Mutating an antibody Fv against Glutaredoxin.1

Our target is Glutaredoxin.1 from Actinomycetes: MHDNDSDARVDRLTVYGASWCPDVRRSRALLDRTGIDYDYVDVEADSAAEERVRALQNGARRIPTLLWPDGSHLVEPSDDELSARLV

Our starting Fv, with each chain numbered sequentially, is: VH: QVQLVQSGAEVKKPGSSVKVSCKASGGTSSSYAVSWVRQAPGQGLEYLGYIITKNGYTNYNEKFKGRVTITADKSTSTAYMELSSLRSEDTAVYYCARGSGPEYIDIFELDVWGQGTMVTVSS VL: DVVMTQSPLSLPVTLGQPASISCRSSQSLLDSDGNNQLNWFQQRPGQSPRRLIYKASNRDSGVPDRFSGSGSGTDFTLKISRVEAEDVGVYYCMQGLRSLRTFGQGTKLEIK

Predicted complex (target, then binder):
Amino acid sequence: MHDNDSDARVDRLTVYGASWCPDVRRSRALLDRTGIDYDYVDVEADSAAEERVRALQNGARRIPTLLWPDGSHLVEPSDDELSARLV
Amino acid sequence: QVQLVQSGAEVKKPGSSVKVSCKASGGTSSSYAVSWVRQAPGQGLEYLGYIITKNGYTNYNEKFKGRVTITADKSTSTAYMELSSLRSEDTAVYYCARGSGPEYIDIFELDVWGQGTMVTVSS
Amino acid sequence: DVVMTQSPLSLPVTLGQPASISCRSSQSLLDSDGNNQLNWFQQRPGQSPRRLIYKASNRDSGVPDRFSGSGSGTDFTLKISRVEAEDVGVYYCMQGLRSLRTFGQGTKLEIK
């Protein structure tokens, strides 16, 4: 009954992105600098991840998309926005 | 060696749409971001958004979100920018631009520009 | 999001004299690889923009060595050591830190 819900959830902070994107690289560098553990998912290699990103954005697929275990997310945040979420 | 050739000038009425094309020729085929930039008469450069031609990923300047659509046709090496609900302040020269260097490190560079497409919006 | 501010906006210069254009960003343009993601473009009258400088200090192919870029973080400078008649036009800085680029307002260089 909850398989779809558990497939939609993440165990820890997850960054959806692609290696070519400077915005993805910038957000990851901030996370790395803070020492926070996170998972990284390449949306170009994982069609289910791309669909997840679109579902969070009403059909848009902007990256990076950062998803927390509580279901909250950020889309293409500035470093200030991301830092504020990490506090 | 890469050249970007854009479609010709357009005169449009307010409320209509325009679709500008940008065809790449020459150089080594590769995956690039094709960017769109506009310049109103006597004004500076304004970035509209881009498309990654390999996978169709797009991102748009928030100012134009909802009115701009960027697409690409890999078989013809052509990118398109469509701007809807035109207003007189959309009168501008519209440029496409992209990189020409090695694949990975040049994907977002703007070292090759099209000749520009004048779009005039008047009643 | 990233605001680029140029000064001066108008730059009259005597032929053969140096010119200097300032660009300031609202955020540091230094990326995690140590590159300053700042570009300079030249737009001659009636022409498309042409990239002159990328990553703050690297001249593009075919750009004369009288053009040089410098700066780091939020403050950048484009210098022309000896202005020539062909240098007339508008110069733009552009940030490349974010995939959605933003330009400065432009600096119009004129021969006085």

The structures and outcomes I describe are computed, not measured, and real binding may differ.

We begin with heavy-chain Y50L and Y104L. This variant's predicted affinity sinks far below the starting design's. Heavy-chain Y50 only grazes target W20, and heavy-chain Y104 has no steady contact, yet with both leucines the Fv cannot be placed reliably. The contacts don't explain so large a loss, and the starting design remains the current lead.

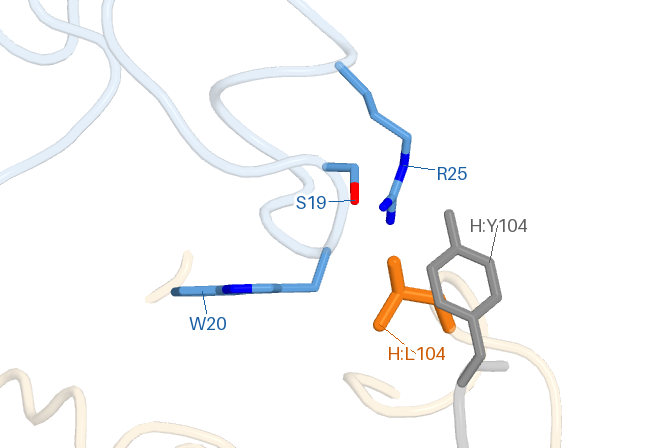
Heavy-chain Y104L, with the old side chain in gray, the new one in orange, and target S19, W20 and R25 in blue. Dashes in these pictures mark polar contacts in a single prediction; the text counts only contacts that most of the models share.

In silico, heavy-chain S31D with N55R should raise affinity. Heavy-chain N55 hydrogen-bonds to target E44. Arginine turns that into a salt bridge, lies against target W20 and keeps the backbone hydrogen bond to target R61. Heavy-chain position 31 makes no steady contact either way, so I suspect the arginine, though the two arrive together. Both carry forward into the current lead.

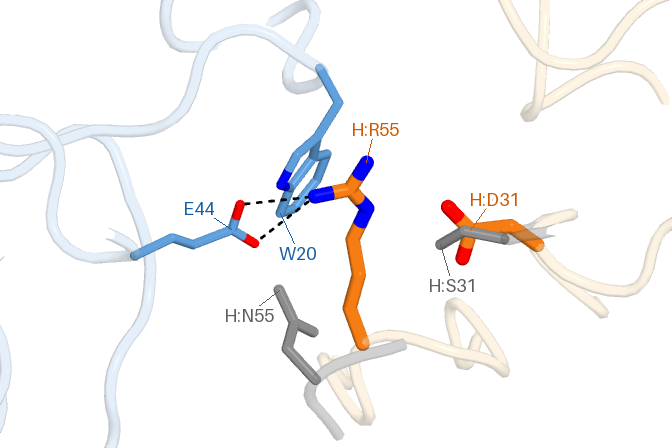
Heavy-chain N55R and S31D, with target W20 and E44.

Light-chain S99D on the target: a large predicted impairment. The serine holds target D23 through side-chain and backbone hydrogen bonds. Aspartate would set one negative charge beside another, which may be why no dependable complex emerges. We keep the serine.

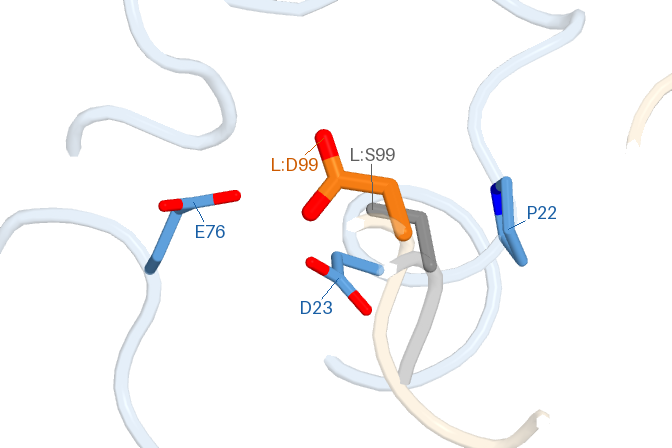
Light-chain S99D, with target P22, D23 and E76.

I'd call heavy-chain F108E with light-chain S99R a loser for predicted binding, by a wide margin. The phenylalanine rests against target W20 and P22, a nonpolar patch ill suited to glutamate. Arginine might complement target D23 in charge, but it is much bulkier than serine. The binding geometry becomes uncertain, and either mutation could be responsible.

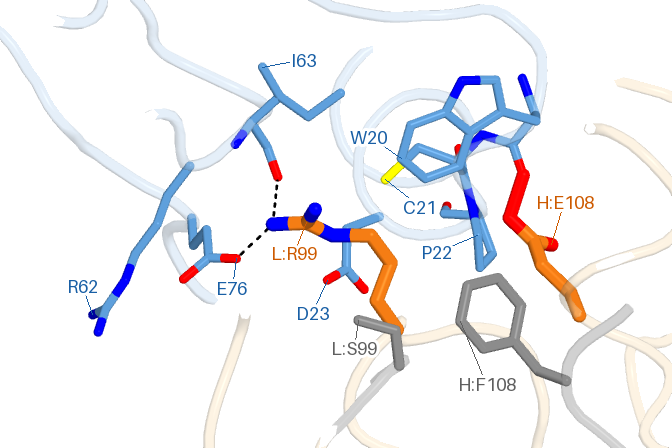
Light-chain S99R and heavy-chain F108E, with target residues including W20, P22 and D23.

Consider heavy-chain N59K with light-chain S99K. Relative to the current lead, modelled affinity is sharply lowered. The asparagine hydrogen-bonds to target E76 and touches target R62, while the serine bonds to target D23. On paper each lysine has an acid to pair with, but the Fv finds no convincing position. Opposite charges alone seem insufficient here.

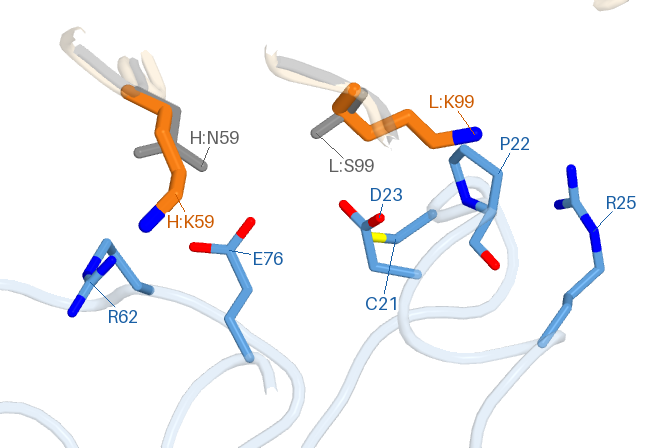
Light-chain S99K and heavy-chain N59K laid onto the earlier design's pose, with target residues including D23, R62 and E76.

The heavy-chain R55M variant's computed affinity falls far below the current lead's. Methionine still touches target E44, but the salt bridge goes, along with the contact with target W20 and the backbone bond to target R61. Because this mutation stands alone, it tells us more: a long side chain apparently needs arginine's charged tip to work here.

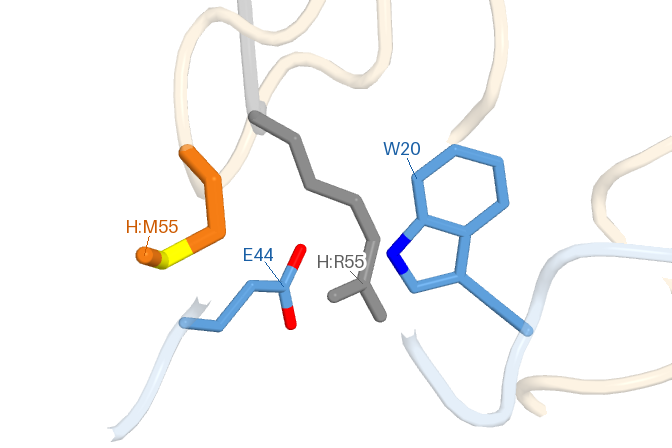
Heavy-chain R55M, with target W20 and E44.

In silico, heavy-chain G56D with light-chain R98L should raise affinity. Light-chain R98 sits close to target R26, positive against positive. Leucine removes that pairing and nestles against target D23 and R26, although light-chain L97 loses its hold on that arginine. Heavy-chain D56 keeps glycine's backbone bond to target R61. Relief of repulsion is a plausible reason, but I can't divide the credit. Both mutations join the current lead.

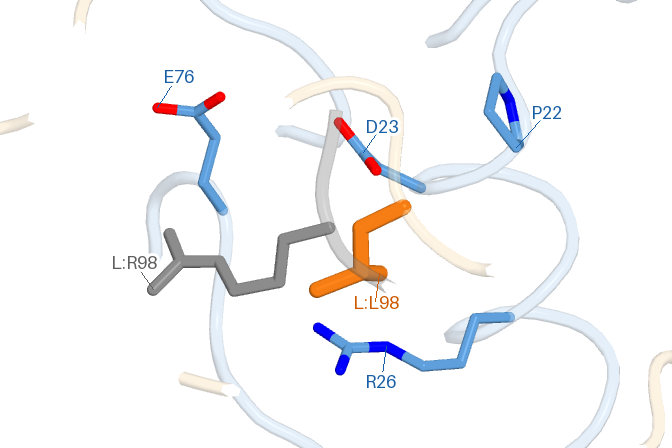
Light-chain R98L, with target P22, D23, R26 and E76.

Heavy-chain I107D with light-chain L98K on the target: a severe expected impairment. The isoleucine leans on target W20, and aspartate gives up that contact. The lysine leaves target D23 and R26 for a salt bridge with target E81, the Fv shifts, and heavy-chain F108 also comes away from the tryptophan. The new salt bridge seems a poor trade for the lost nonpolar contact.

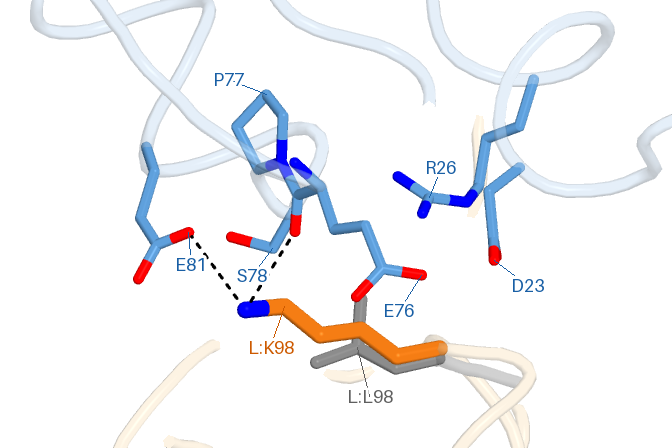
Light-chain L98K, with the old binder laid onto the new pose and target residues including D23, R26 and E81.

I'd call heavy-chain Y104G neutral for predicted binding. Neither residue touches the target steadily, and although some contacts rearrange elsewhere, the current lead stays. Since this ring looks dispensable, suspicion in our first variant moves toward heavy-chain Y50L, with the caution that glycine and leucine need not behave alike.

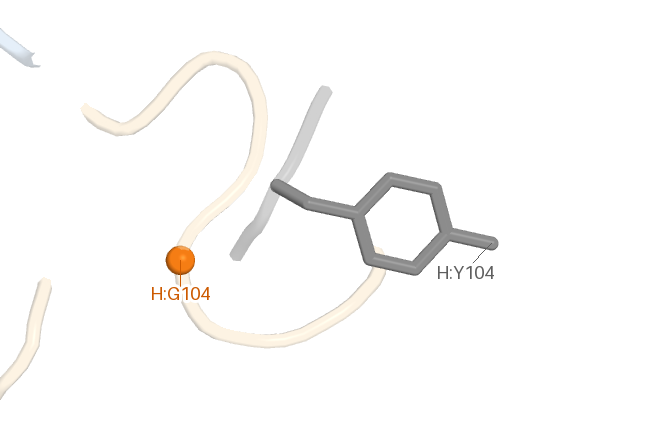
Heavy-chain Y104G, with the old binder laid onto the new pose and no target residue near enough to draw.

Consider heavy-chain Y57F. Relative to the current lead, predicted affinity is greatly lowered. The tyrosine lies against target W20 and I63 and hydrogen-bonds to that isoleucine's backbone. Phenylalanine touches target W20 and R61, but loses both the bond and the contact with target I63. Only a hydroxyl has gone, so I infer that it anchors the ring in place.

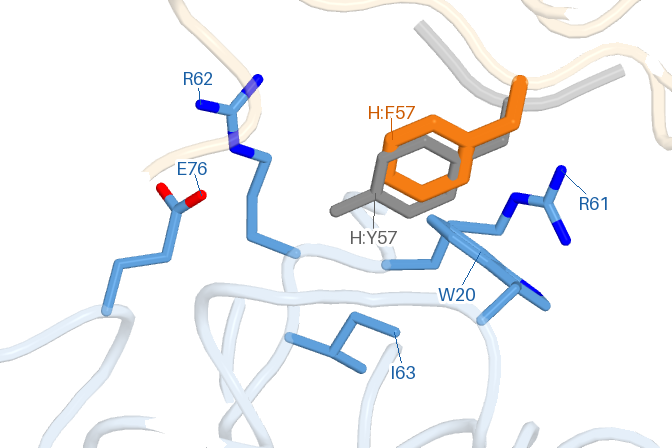
Heavy-chain Y57F, with target W20, R61, R62, I63 and E76.

With heavy-chain D56G and light-chain L98K, the variant's modelled affinity drops far below the current lead's. The restored glycine only brushes target R61, without the backbone bond. Lysine gives up leucine's contact with target D23 and puts a positive charge back beside target R26. That fits our idea of repulsion, though both changes may contribute.

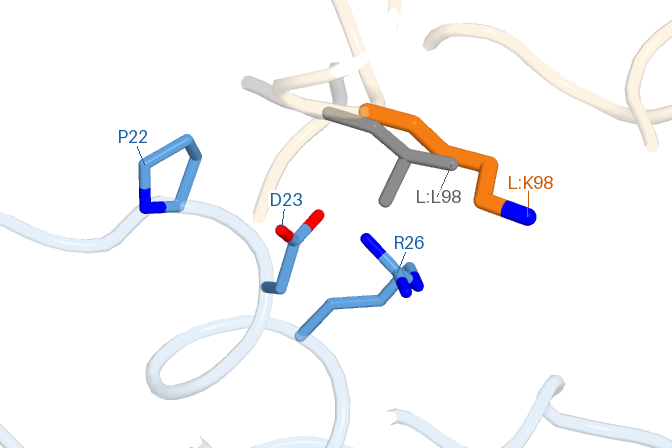
Light-chain L98K, with target P22, D23 and R26.

In silico, heavy-chain K54Q with light-chain D31G should lower affinity. Neither position has a steady target contact before or after, although light-chain L98 slips away from target D23. Each mutation removes a charge from a loop, so the effect may be indirect, and the contacts don't settle it. We take neither forward.

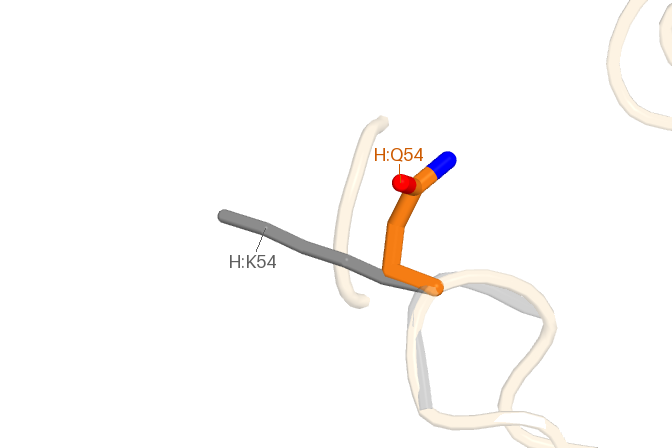
Heavy-chain K54Q, with no target residue near enough to draw.

Light-chain L98S on the target: a predicted improvement. Where leucine simply rests against target D23 and R26, serine offers the aspartate a hydrogen bond. The neighbouring CDR-L1 loop engages too: light-chain Q27 hydrogen-bonds to target D79, and light-chain D31 forms a salt bridge with target R25. A small polar residue may let the light chain settle more snugly against this charged surface. This variant becomes the current lead.

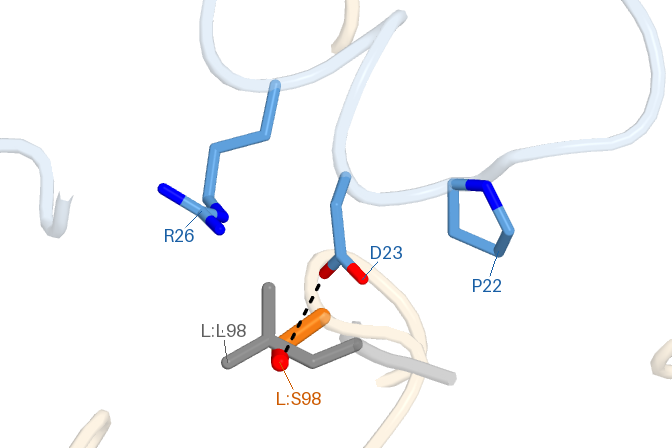
Light-chain L98S, with target P22, D23 and R26.

I'd call heavy-chain I52V with light-chain S99L a big loser for modelled binding. Valine shortens a side chain that touches target W20. Leucine removes the hydroxyl that bonds to target D23 and adds bulk beside target P22. With both, there is no trustworthy arrangement to inspect, so I can't say which matters more.

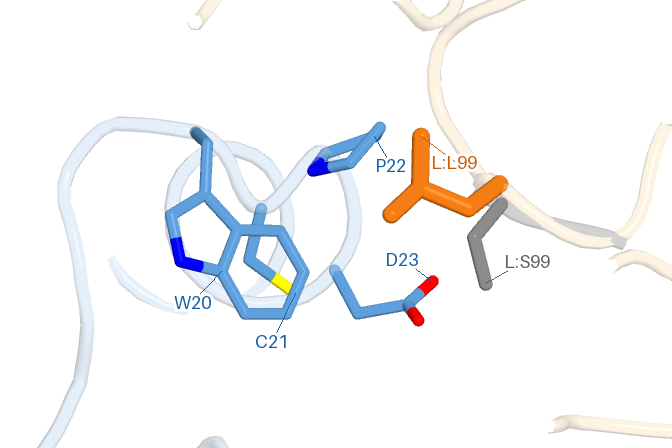
Light-chain S99L laid onto the earlier design's pose, with target W20, C21, P22 and D23.

Consider light-chain D31Y with S98E. Relative to the current lead, expected affinity is much lower. Tyrosine still touches target R25 but cannot keep the salt bridge. Glutamate gains a salt bridge with target R26 while giving up serine's bond to target D23. Light-chain Q27 also loses target D79, and light-chain S32 loses a backbone bond with target R25. The wider polar network appears to be worth more than the new charge pair.

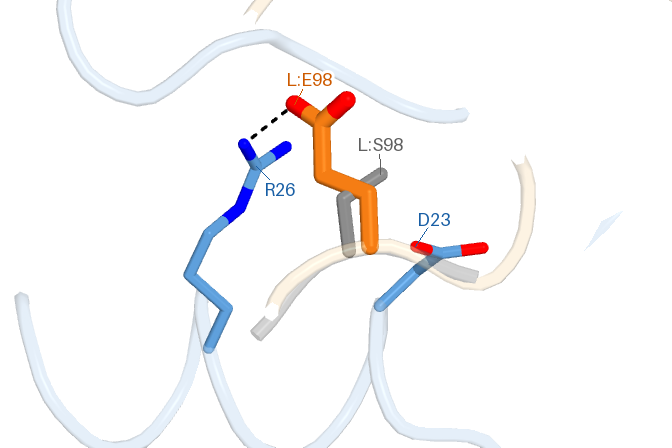
Light-chain S98E, with target D23 and R26.

With heavy-chain R55L and light-chain S99Y, the variant's predicted affinity sinks far below the current lead's. Leucine retains the contact with target W20 and the backbone bond to target R61, but loses the salt bridge to target E44. Tyrosine keeps the backbone bond to target D23, yet the side-chain bond disappears, as does the one from light-chain S98. Both sites keep touching the target while shedding polar interactions, which may explain the fall.

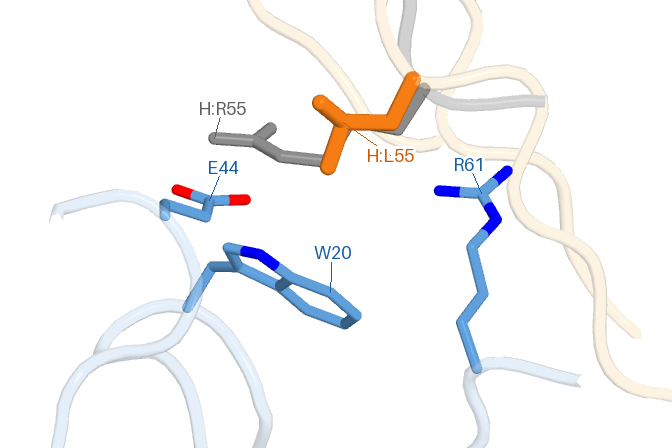
Heavy-chain R55L, with target W20, E44 and R61.

In silico, heavy-chain E103I should leave affinity about the same. Neither glutamate nor isoleucine makes a lasting target contact, which is presumably why such different chemistry is tolerated. Heavy-chain Y57 loses touch with target R61 at no evident cost, and we keep the current lead.

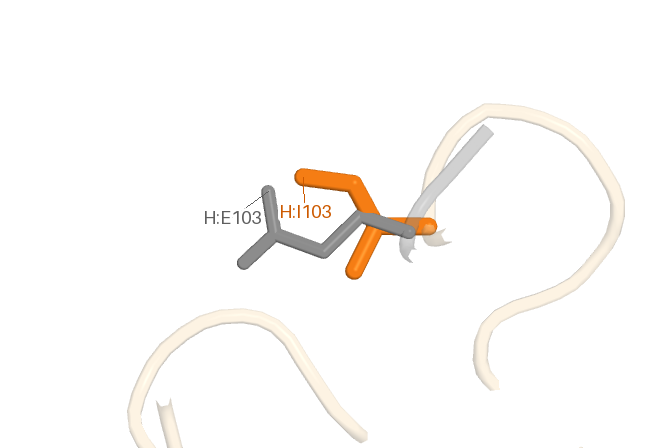
Heavy-chain E103I, with no target residue near enough to draw.

I'd call heavy-chain Y57I with light-chain Q27D a loser for predicted binding. Isoleucine keeps target W20 but loses target R61, R62 and I63, including the bond to the target backbone. Nearby, heavy-chain D56 and N59 lose their bonds to target R61 and E76, respectively. Light-chain D27 drops glutamine's bond to target D79, perhaps because the acids repel. Either site could account for the decline.

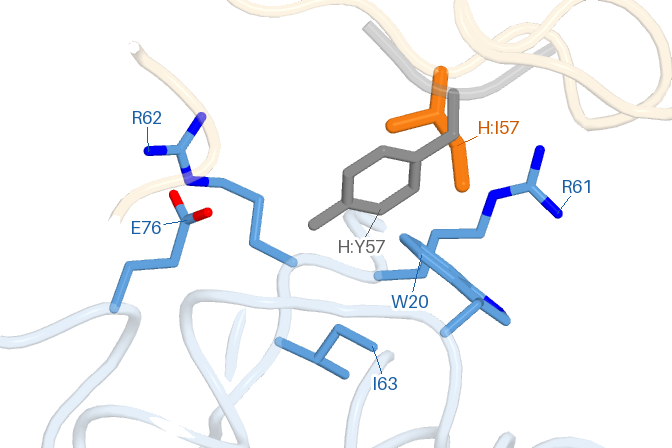
Heavy-chain Y57I, with target W20, R61, R62, I63 and E76.

The best design overall is therefore the light-chain L98S variant. Relative to the start, it carries heavy-chain S31D, N55R and G56D and light-chain R98S. Its predicted binding is far better than the starting design's, and its interface is modelled with confidence.

Here is its sequence: VH: QVQLVQSGAEVKKPGSSVKVSCKASGGTSSDYAVSWVRQAPGQGLEYLGYIITKRDYTNYNEKFKGRVTITADKSTSTAYMELSSLRSEDTAVYYCARGSGPEYIDIFELDVWGQGTMVTVSS VL: DVVMTQSPLSLPVTLGQPASISCRSSQSLLDSDGNNQLNWFQQRPGQSPRRLIYKASNRDSGVPDRFSGSGSGTDFTLKISRVEAEDVGVYYCMQGLSSLRTFGQGTKLEIK

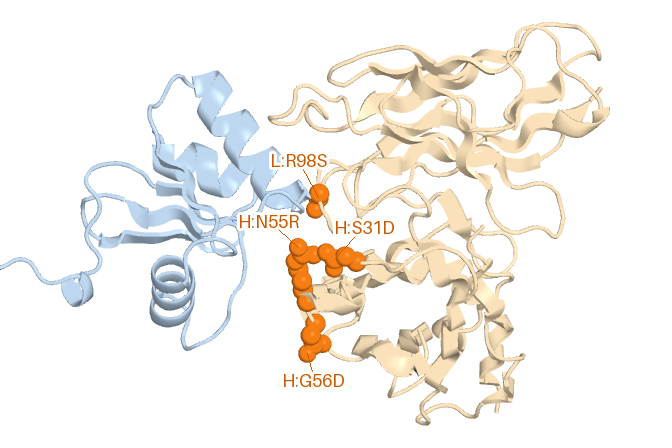
The whole final complex, with the target in pale blue, the binder in pale orange, and side chains that differ from the start as orange spheres.

So what does this target want from a binder? The predictions favor nonpolar and aromatic side chains around target W20, supplied by heavy-chain I52, Y57, I107 and F108. Beside that patch, they favor arginine at heavy-chain 55 to pair with target E44, and the tyrosine hydroxyl at heavy-chain 57 to reach the backbone of target I63. Single mutations support both of those choices. Heavy-chain D56 and T58 add backbone bonds to target R61 and R62, and heavy-chain N59 bonds to target E76.

On the light chain, they favor small hydrogen-bonding residues facing target D23, namely serines at 98 and 99. These are supported by light-chain D31 pairing with target R25, light-chain S32 bonding to that arginine's backbone, and light-chain Q27 reaching target D79.

The predictions argue against an acid at light-chain 99. From paired mutations, and so less firmly, they also argue against bulk there, against charged residues at light-chain 98, and against acids at heavy-chain 107 and 108. Heavy-chain 103 and 104 offer some freedom, but the favored binder keeps target W20 covered and gives the polar groups around it partners that fit in size as well as in charge.